The target is PTS system, glucose subfamily, IIA component domain protein, from Anoxybacillus.

Target sequence: MIPWQEEEIIFAPLNGRIIPLEEVPNPTFSHKFLGDGIAIMPNDGQVVAPVDGRVANIFRSKHAIGILSNKGVEILIHVGLETVLLNGEGFTVHVKRGEMVKRGDLLLSFHLKTIKKRAASLLTPVIITNHEQAEITKIASRPTCVAGQSALLRVMVTRTCLFRVK

Starting binder sequence: MTQDEAVDETVKKFRKEHGKIPKEYKKEYIKNTSKEEMKEKVRLILEDEDLEGIDLDLVLIEVVLILFQ

Predicted complex (target, then binder):
């Protein structure tokens, strides 16, 4: 058995300014408890698919969505900080759990003014939650990003298990 | 059991065992607990439930987002 690597480019799911994950003022994200990645300070309320894949989960407060890429990369997009406490106010879901998506497809929208007023922050972590099985390189070339267009992360996944396909 | 029921049961039992954790202690908990340790707690909390179709990694993530933000 010879291991091989698969490359996945993670594109920006939001328009905004790129912030290092370590600078997020929430230890759950900054200490990488859930995984490694980056954060985005959004300048509008659109959240789009960062890769081709499927919707793994829509969190009940509609503030977060999990995407499983076609190559097995697990991506959490968590809009704002402490936004689970808003109980869905200001969020609109445009997809269903299990739905196939293409990069750039609208996933969520949120009312930026409402979230800015009520949340601890608009800062939005974008986390690779299975990062222990992957090598993550931050490849953004500019301090800002365009949803669906700006490349943010390169994820190299080493495949060594024959039974992981389904 | 459903995915949401698994999350709710885990949050319920965690709060019963630990109470409401003050905000400053949440930081220390996160710093001193690994993701794998937390996942094992989730598994033990739900060990008597029918977990067919349950993604425990997603349960962990949502529980963490509810309890430790």
């Amino acid at each position: 058995m010879i291991p091989w690597q698969e490359e996945e480019i993670i594109f920006a799911p939001l328009n905004g300014r790129i912030i290092p994950l370590e600078e997020v003022p929430n230890p759950t994200f900054s200490h990488k408890f859930l995984g490694d990645g980056i954060a985005i300070m959004p300048n509008d309320g659109q959240v789009v698919a960062p890769v081709d894949g499927r919707v793994a989960n829509i969190f009940r407060s509609k503030h977060a969505i999990g995407i499983l890429s076609n190559k097995g990369v697990e991506i959490l997009i968590h809009v704002g900080l402490e936004t689970v406490l808003l109980n869905g106010e200001g969020f609109t879901v445009h997809v269903k759990r299990g739905e196939m998506v293409k990069r750039g497809d609208l996933l969520l929208s949120f009312h930026l003014k409402t979230i800015k007023k009520r949340a601890a922050s608009l800062l939005t972590p974008v986390i690779i939650t299975n990062h222990e099985q992957a090598e993550i390189t931050k490849i953004a070339s500019r301090p800002t990003c365009v949803a669906g267009q700006s490349a943010l992360l390169r994820v190299m996944v080493t495949r060594t298990c024959l039974f992981r396909v389904k | 059991m459903t995915q949401d029921e698994a999350v709710d049961e885990t949050v319920k039992k965690f709060r019963k065992e630990h109470g409401k954790i003050p905000k400053e202690y949440k930081k220390e908990y996160i710093k001193n607990t690994s993701k794998e340790e937390m996942k094992e707690k989730v598994r033990l909390i739900l060990e008597d439930e029918d977990l067919e179709g349950i993604d425990l990694d997603l349960v962990l993530i949502e529980v963490v987002l509810i309890l430790f933000q």

No experimental measurements were used; the structures and the binding effects described here are all computational predictions.

## Variant 1

Three mutations were made to the starting design, the first current lead: K to F at position 35, L to G at position 65 and Q to R at position 69. The predicted outcome for binding was a large decline, and the starting design remained the current lead. K35, in the binder's helix 3, had used its side chain to hydrogen-bond the backbone of target T129; F35 only grazed target F33. L65, in helix 4, had packed against target F29, F59 and H78, whereas G65 had little more than a slight touch on V84. R69, in the C-terminal loop, kept its backbone hydrogen bond to N26 but lost the side-chain bond to the backbone of E82. The unchanged E62 also lost its salt bridge with target R60. Glycine's lack of a side chain probably contributed, though the three effects cannot be separated.

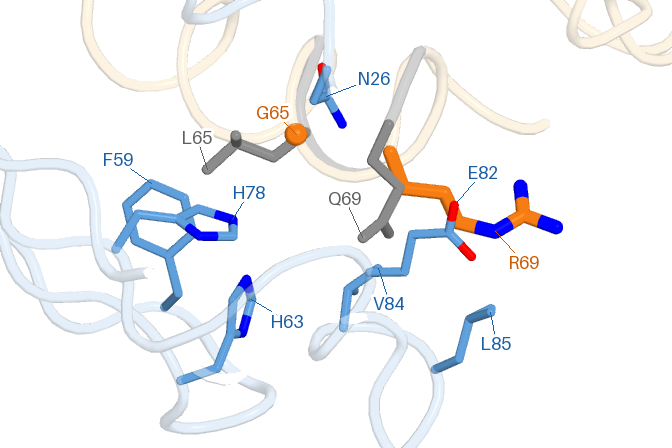
Close-up of the L to G mutation at position 65 and the Q to R mutation at position 69, with the old side chains in gray, the new ones in orange and target residues including N26, F59, H78, E82 and V84 in blue. In every panel, a dashed line is a polar contact in that particular model; the text follows the consensus of the predictions, so the two can differ.

## Variant 2

Tagged S to T at position 34, the binder was now predicted to bind the target about as readily as before. The starting design stayed the current lead. Position 34 lies in the loop between the binder's helices 2 and 3, where both serine and threonine made only slight contact with target F33. Threonine adds one methyl group and keeps the hydroxyl, a small change at a site that probably contributed little.

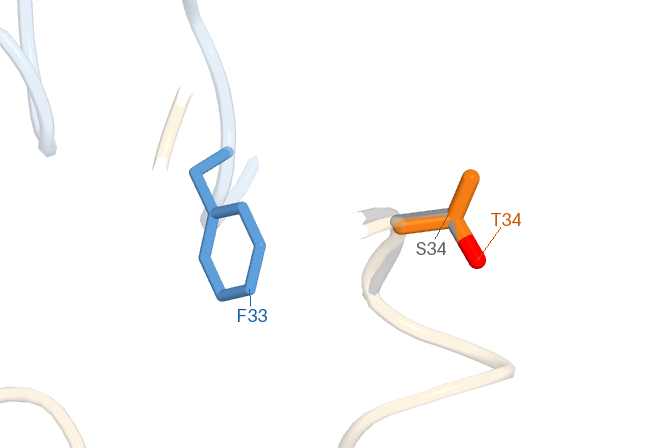
Close-up of the S to T mutation at position 34 beside target F33.

## Variant 3

K to E at position 31, I to N at position 61 and V to E at position 64 together were predicted to render the binder far less potent than the current lead, which was again kept. K31, in helix 2, had packed against target H31. On helix 4, I61 had packed against F59 and T129, and V64 against F33 and L34. The model gave no reliable placement for the variant, so its new contacts are unknown. Two greasy side chains were exchanged for polar or charged ones against a largely nonpolar surface, which probably hurt, but the share of each mutation is unresolved.

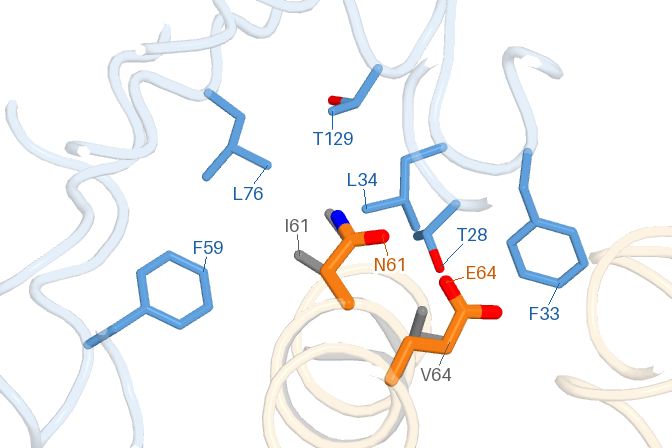
Close-up of the I to N mutation at position 61 and the V to E mutation at position 64, laid onto the earlier design's pose, near target F33, L34, F59 and T129.

## Variant 4

Binding to the target was examined for the variant with I to E at position 30, and the predicted result was a plain loss relative to the current lead. The starting design was therefore retained. I30, in helix 2, had packed against the aromatic ring of target F33. E30 gave up that contact and hydrogen-bonded the backbone of target T28 instead. Other contacts went too: K27 with P27, the backbone hydrogen bond from F68 to T28, and the packing of Q69 on E82. The new polar bond probably did not make up for the lost hydrophobic contact.

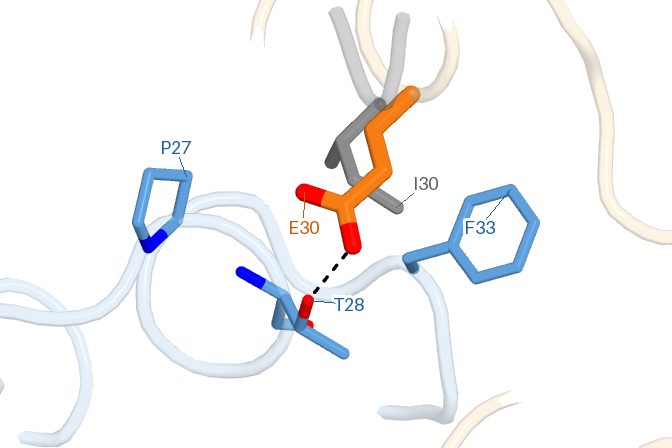
Close-up of the I to E mutation at position 30 near target P27, T28 and F33.

## Variant 5

In the variant with D to L at position 8, K to R at position 27 and L to R at position 65, the bond with the target was predicted to be much weaker than in the current lead, which did not change. D8, in helix 1, had formed a salt bridge with target R60, and K27, in helix 2, had packed on P27. L65 had filled a site bordered by F29, F59 and H78. No dependable pose was obtained for the variant. Leucine at position 8 cannot pair with R60, and arginine at position 65 places charge where a nonpolar side chain had been; either could plausibly have contributed.

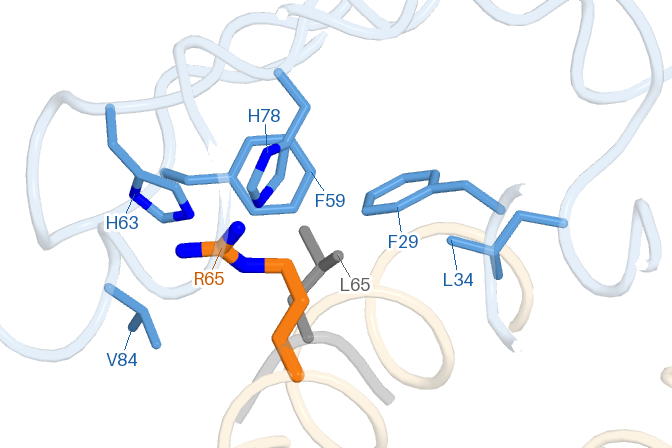
Close-up of the L to R mutation at position 65, laid onto the earlier design's pose, near target F29, F59, H78 and V84.

## Variant 6

The binder was changed by V to L at position 64. What followed for predicted binding was a plain impairment, so the starting design remained the current lead. V64, in helix 4, had packed against both F33 and L34 of the target. L64 kept F33 but lost L34, while the binder's T33 gained contact with target F33. Both side chains are hydrophobic, so the difference probably lies in size and shape: the bulkier leucine seems to have suited this site less well.

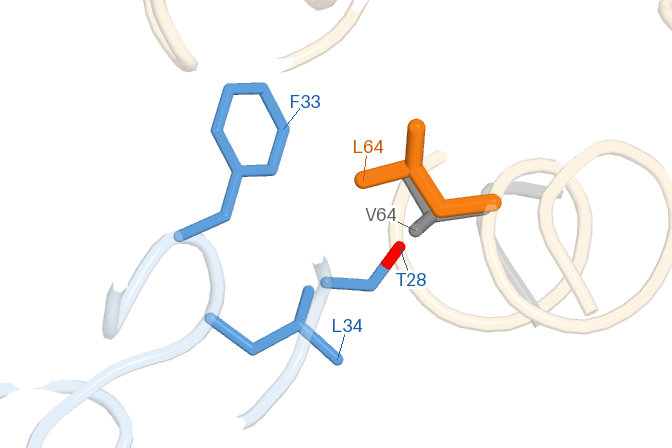
Close-up of the V to L mutation at position 64 near target T28, F33 and L34.

## Variant 7

A change was made to the binder: Q to L at position 3. The predicted outcome for binding was essentially no change, and the starting design was kept. Q3, in helix 1, had only brushed target R97. L3 touched R97 just as lightly, with a similarly slight contact to N57. Replacing a polar side chain with a nonpolar one probably mattered little because the position sat at the margin of the interface.

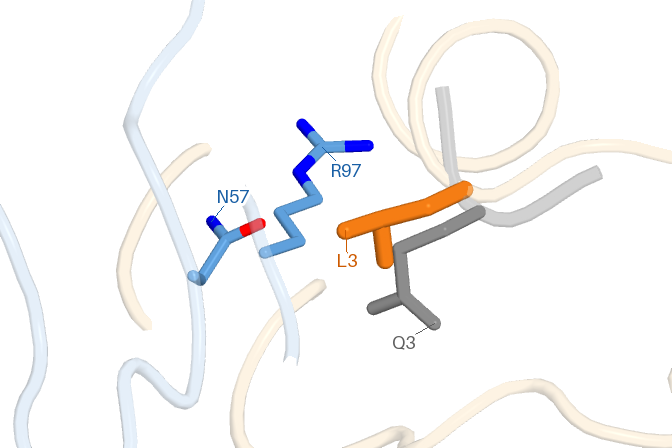
Close-up of the Q to L mutation at position 3 near target N57 and R97.

## Variant 8

Tagged E to V at position 62, L to F at position 65 and Q to A at position 69, the binder was predicted to bind the target far less readily. The current lead was unchanged. E62, in helix 4, had packed on target F59 and paired with R60. L65 had packed among F29, F59 and H78, and Q69 had bonded to N26 and E82. The variant's pose was too uncertain to show what replaced these contacts. Valine cannot form the salt bridge, and alanine cannot supply glutamine's side-chain hydrogen bond; these losses may have contributed, along with the larger ring at position 65.

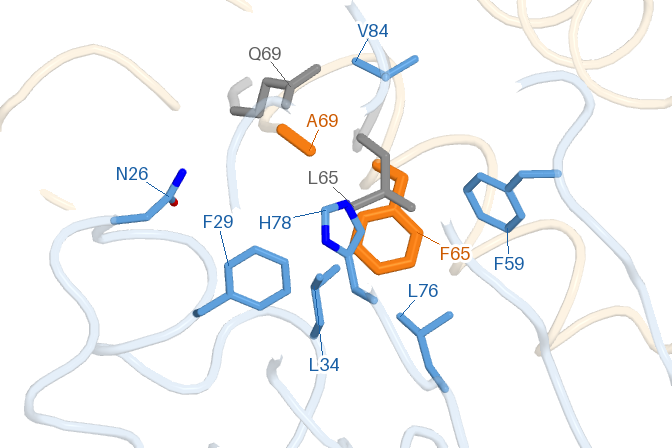
Close-up of the L to F mutation at position 65 and the Q to A mutation at position 69 near target N26, F29, F59, H78 and V84.

## Variant 9

I to R at position 30, K to L at position 35 and Q to S at position 69 were together predicted to render the binder far less potent than the current lead, still the starting design. R30 packed on target P27 and T28 rather than F33. L35 reached F33 but lost the side-chain hydrogen bond to the backbone of T129. S69 kept the backbone bond to N26, packed on F29 and formed a backbone-to-backbone bond with E82, without glutamine's side-chain bond there. D4 no longer packed on R60, nor K27 on P27. Putting a charge at position 30 and removing one at position 35 probably reversed what each site favored, but the blame cannot be divided.

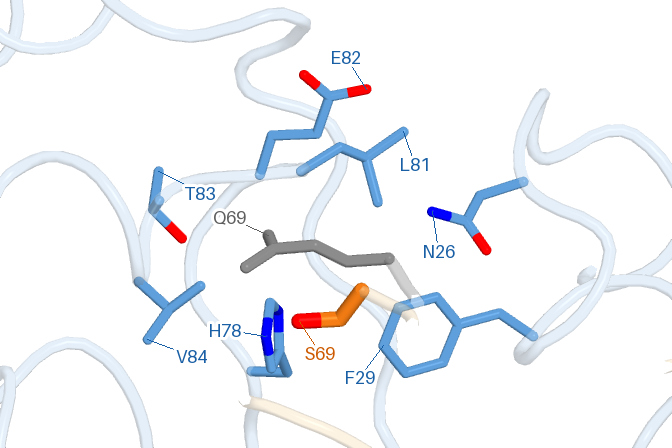
Close-up of the Q to S mutation at position 69 near target N26, F29, H78, E82 and V84.

## Variant 10

Binding to the target was examined for the variant with E to D at position 62, and the predicted result was near parity with the current lead, which was retained. E62 had packed on target F59 and formed a salt bridge with R60. D62 kept the packing but not the salt bridge. Aspartate carries the same charge on a shorter side chain, which may explain the lost pairing. In this setting, that one salt bridge appeared dispensable.

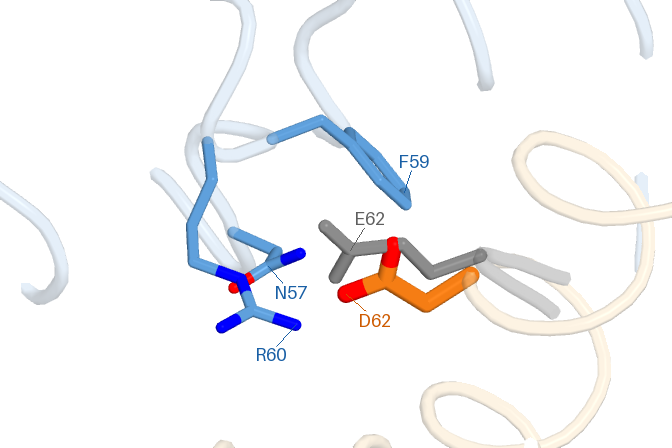
Close-up of the E to D mutation at position 62 near target N57, F59 and R60.

## Variant 11

In the variant with E to M at position 62, I to V at position 66 and Q to I at position 69, the bond with the target was predicted to be much weaker than in the current lead. The starting design was kept once more. E62 had contacted F59 and R60, I66 had made only marginal contact with R60 and V84, and Q69 had hydrogen-bonded to N26 and E82. The new arrangement could not be modelled with confidence. Isoleucine at position 69 has no side-chain group for the former hydrogen bond to E82, a likely but unproven part of the loss.

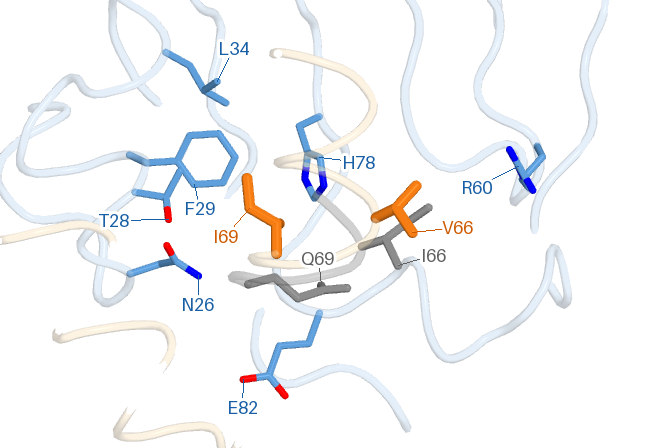
Close-up of the I to V mutation at position 66 and the Q to I mutation at position 69 near target N26, F29, R60, H78 and E82.

## Variant 12

The binder was changed by D to E at position 8, E to M at position 62 and V to Q at position 64. What followed for predicted binding was severe impairment, and the current lead stood. D8 and E62 had both paired with target R60, and V64 had packed on F33 and L34. The variant's contacts could not be assigned reliably. Glutamine is polar where the nonpolar valine had met F33 and L34, which probably counted against it, although the other two mutations may have contributed.

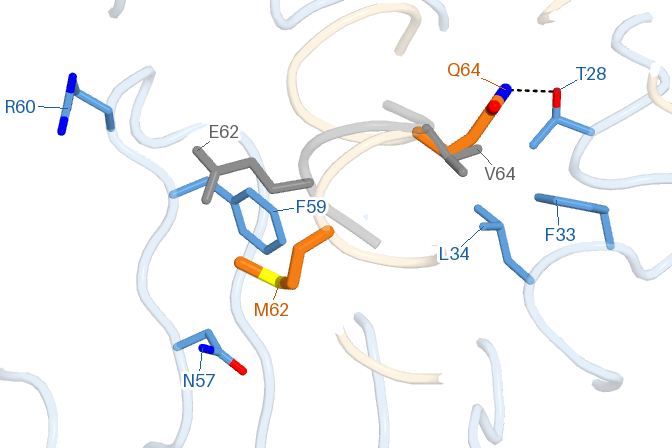
Close-up of the E to M mutation at position 62 and the V to Q mutation at position 64 near target F33, L34, F59 and R60.

## Variant 13

A change was made to the binder: V to R at position 64. The predicted outcome for binding was a large decline, leaving the starting design as the current lead. Here the mutation stood alone, so the loss belongs to this position. V64 had packed on target F33 and L34; no trustworthy pose showed where R64 would go. A long, charged side chain is probably a poor match for those two hydrophobic residues.

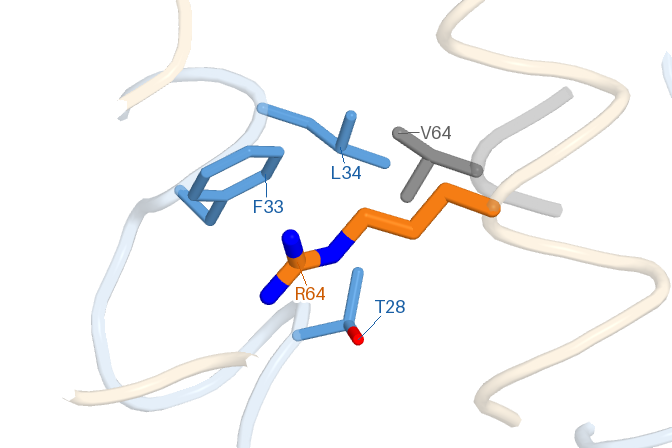
Close-up of the V to R mutation at position 64 near target T28, F33 and L34.

## Variant 14

Tagged K to N at position 27, K to Y at position 31 and S to T at position 34, the binder was now predicted to bind the target more readily. This variant replaced the starting design as the current lead. N27 kept the packing on target P27. Y31 retained contact with H31 and added P27, while T34 still only skimmed F33. Elsewhere, Q69 gained packing on F29. Tyrosine's aromatic ring probably suited the proline and histidine, but the gain belongs to the set as a whole.

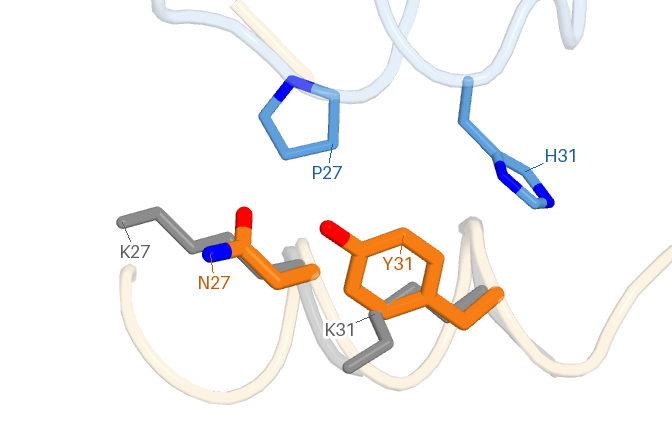
Close-up of the K to N mutation at position 27 and the K to Y mutation at position 31 near target P27 and H31.

## Variant 15

Built on the new lead, K to M at position 23, I to M at position 30 and M to L at position 38 were predicted to render the binder plainly less potent. Variant 14 remained the current lead. K23, in helix 2, had formed a salt bridge with target E82, which the uncharged M23 could only graze. M30 kept P27 and F33 but exchanged H31 for T28, and L38, in helix 3, still packed on F33. Q69 gained a hydrogen bond with H78, which evidently did not compensate. Loss of the charge pairing at position 23 is one plausible cause among the three mutations.

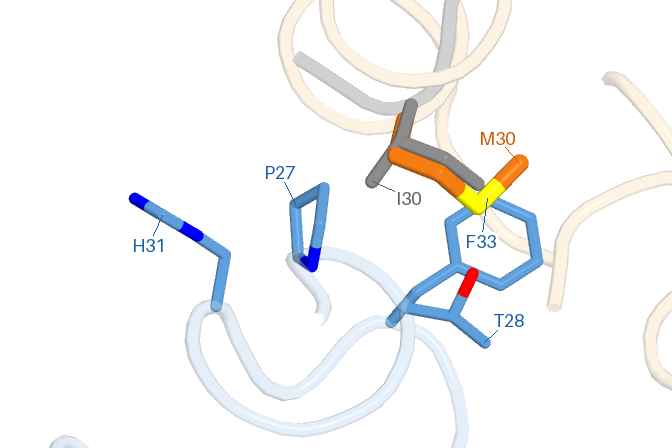
Close-up of the I to M mutation at position 30 near target P27, T28, H31 and F33.

## Variant 16

Binding to the target was examined for the variant with I to L at position 21, and the predicted result was a gain over the current lead. The variant became the new lead, carrying this mutation along with those at positions 27, 31 and 34. Position 21 lies in the loop between helices 1 and 2, and neither side chain made a steady contact with the target. The contacts therefore do not explain the gain.

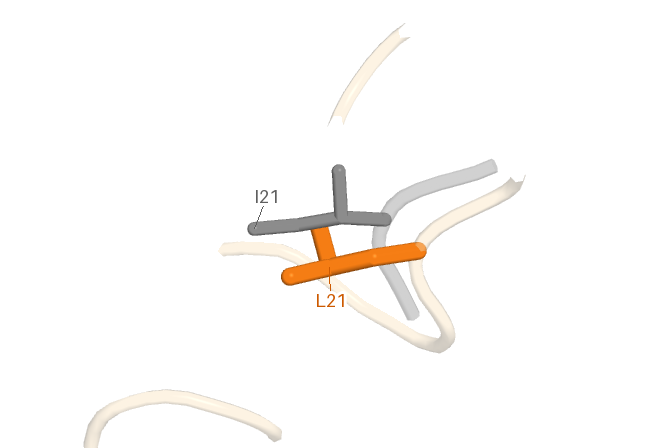
Close-up of the I to L mutation at position 21, with no target residue close enough to be drawn.

## Variant 17

In the variant with L to D at position 58, the bond with the target was predicted to be about as strong as in the current lead, and variant 16 was kept. L58, in helix 4, had packed on target N57, and D58 did the same. Q69 lost its packing on V84. Because N57 is polar, it can probably sit beside either a nonpolar or a charged side chain.

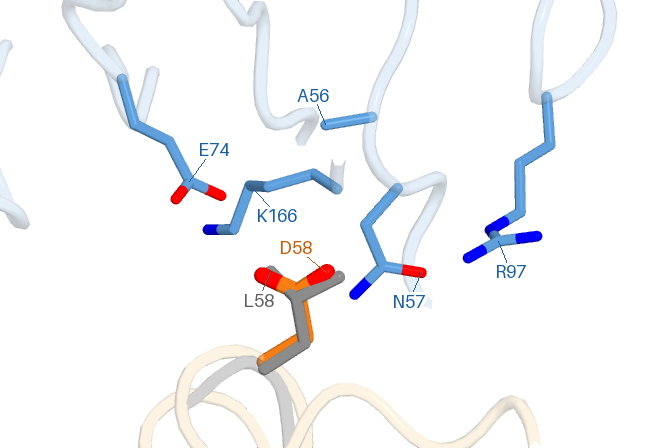
Close-up of the L to D mutation at position 58 near target A56, N57, E74, R97 and K166.

## Final design

The best design overall was variant 16, predicted to bind better than the starting design. It differs from the start by I to L at position 21, K to N at position 27, K to Y at position 31 and S to T at position 34.

Final binder sequence: MTQDEAVDETVKKFRKEHGKLPKEYKNEYIYNTTKEEMKEKVRLILEDEDLEGIDLDLVLIEVVLILFQ

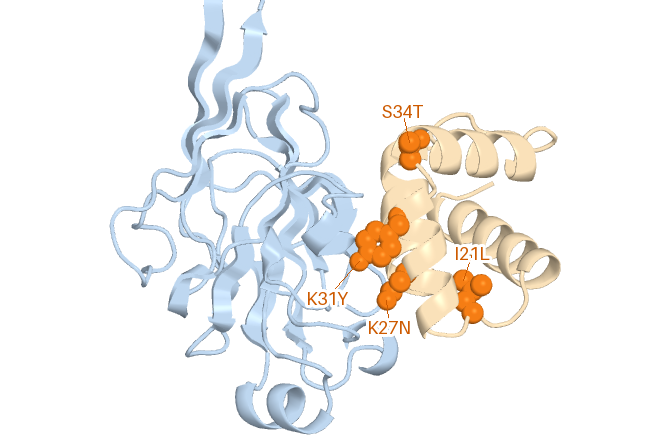
The whole final complex, with the target in pale blue, the binder in pale orange and the side chains that differ from the start shown as orange spheres.

## What this target wants from a binder

The predictions favor a hydrophobic core on the binder's helix 4. Position 64 has the clearest evidence: valine suited target F33 and L34, leucine was worse, and arginine alone was far worse. Leucine at position 65, among F29, F59, L76 and H78, and isoleucine at position 61, against F59, L76 and T129, appear to belong to the same core, though their replacements were tested only in combinations. In helix 2, position 30 favors isoleucine facing F33; glutamate there was worse on its own.

Around this core, the predictions favor polar and charged partners. Lysine at position 35 reaches the backbone of T129, lysine at position 23 can pair with E82, and glutamine at position 69 bonds to the backbone of E82. Every replacement at these positions came in a losing combination, so keeping the original residues is prudent rather than proven. Acidic residues at positions 4, 8 and 62 suit R60, yet aspartate at position 62 did about as well without its salt bridge. Tyrosine at position 31, beside P27 and H31, came with a gain shared by other mutations.

Positions 3, 34 and 58 tolerated the single changes tried. The main thing to avoid is charge facing F33 and L34, and extra bulk at position 64 also carries a predicted cost. The gain at position 21 is a reminder that a residue away from the interface can matter for reasons the contacts do not show.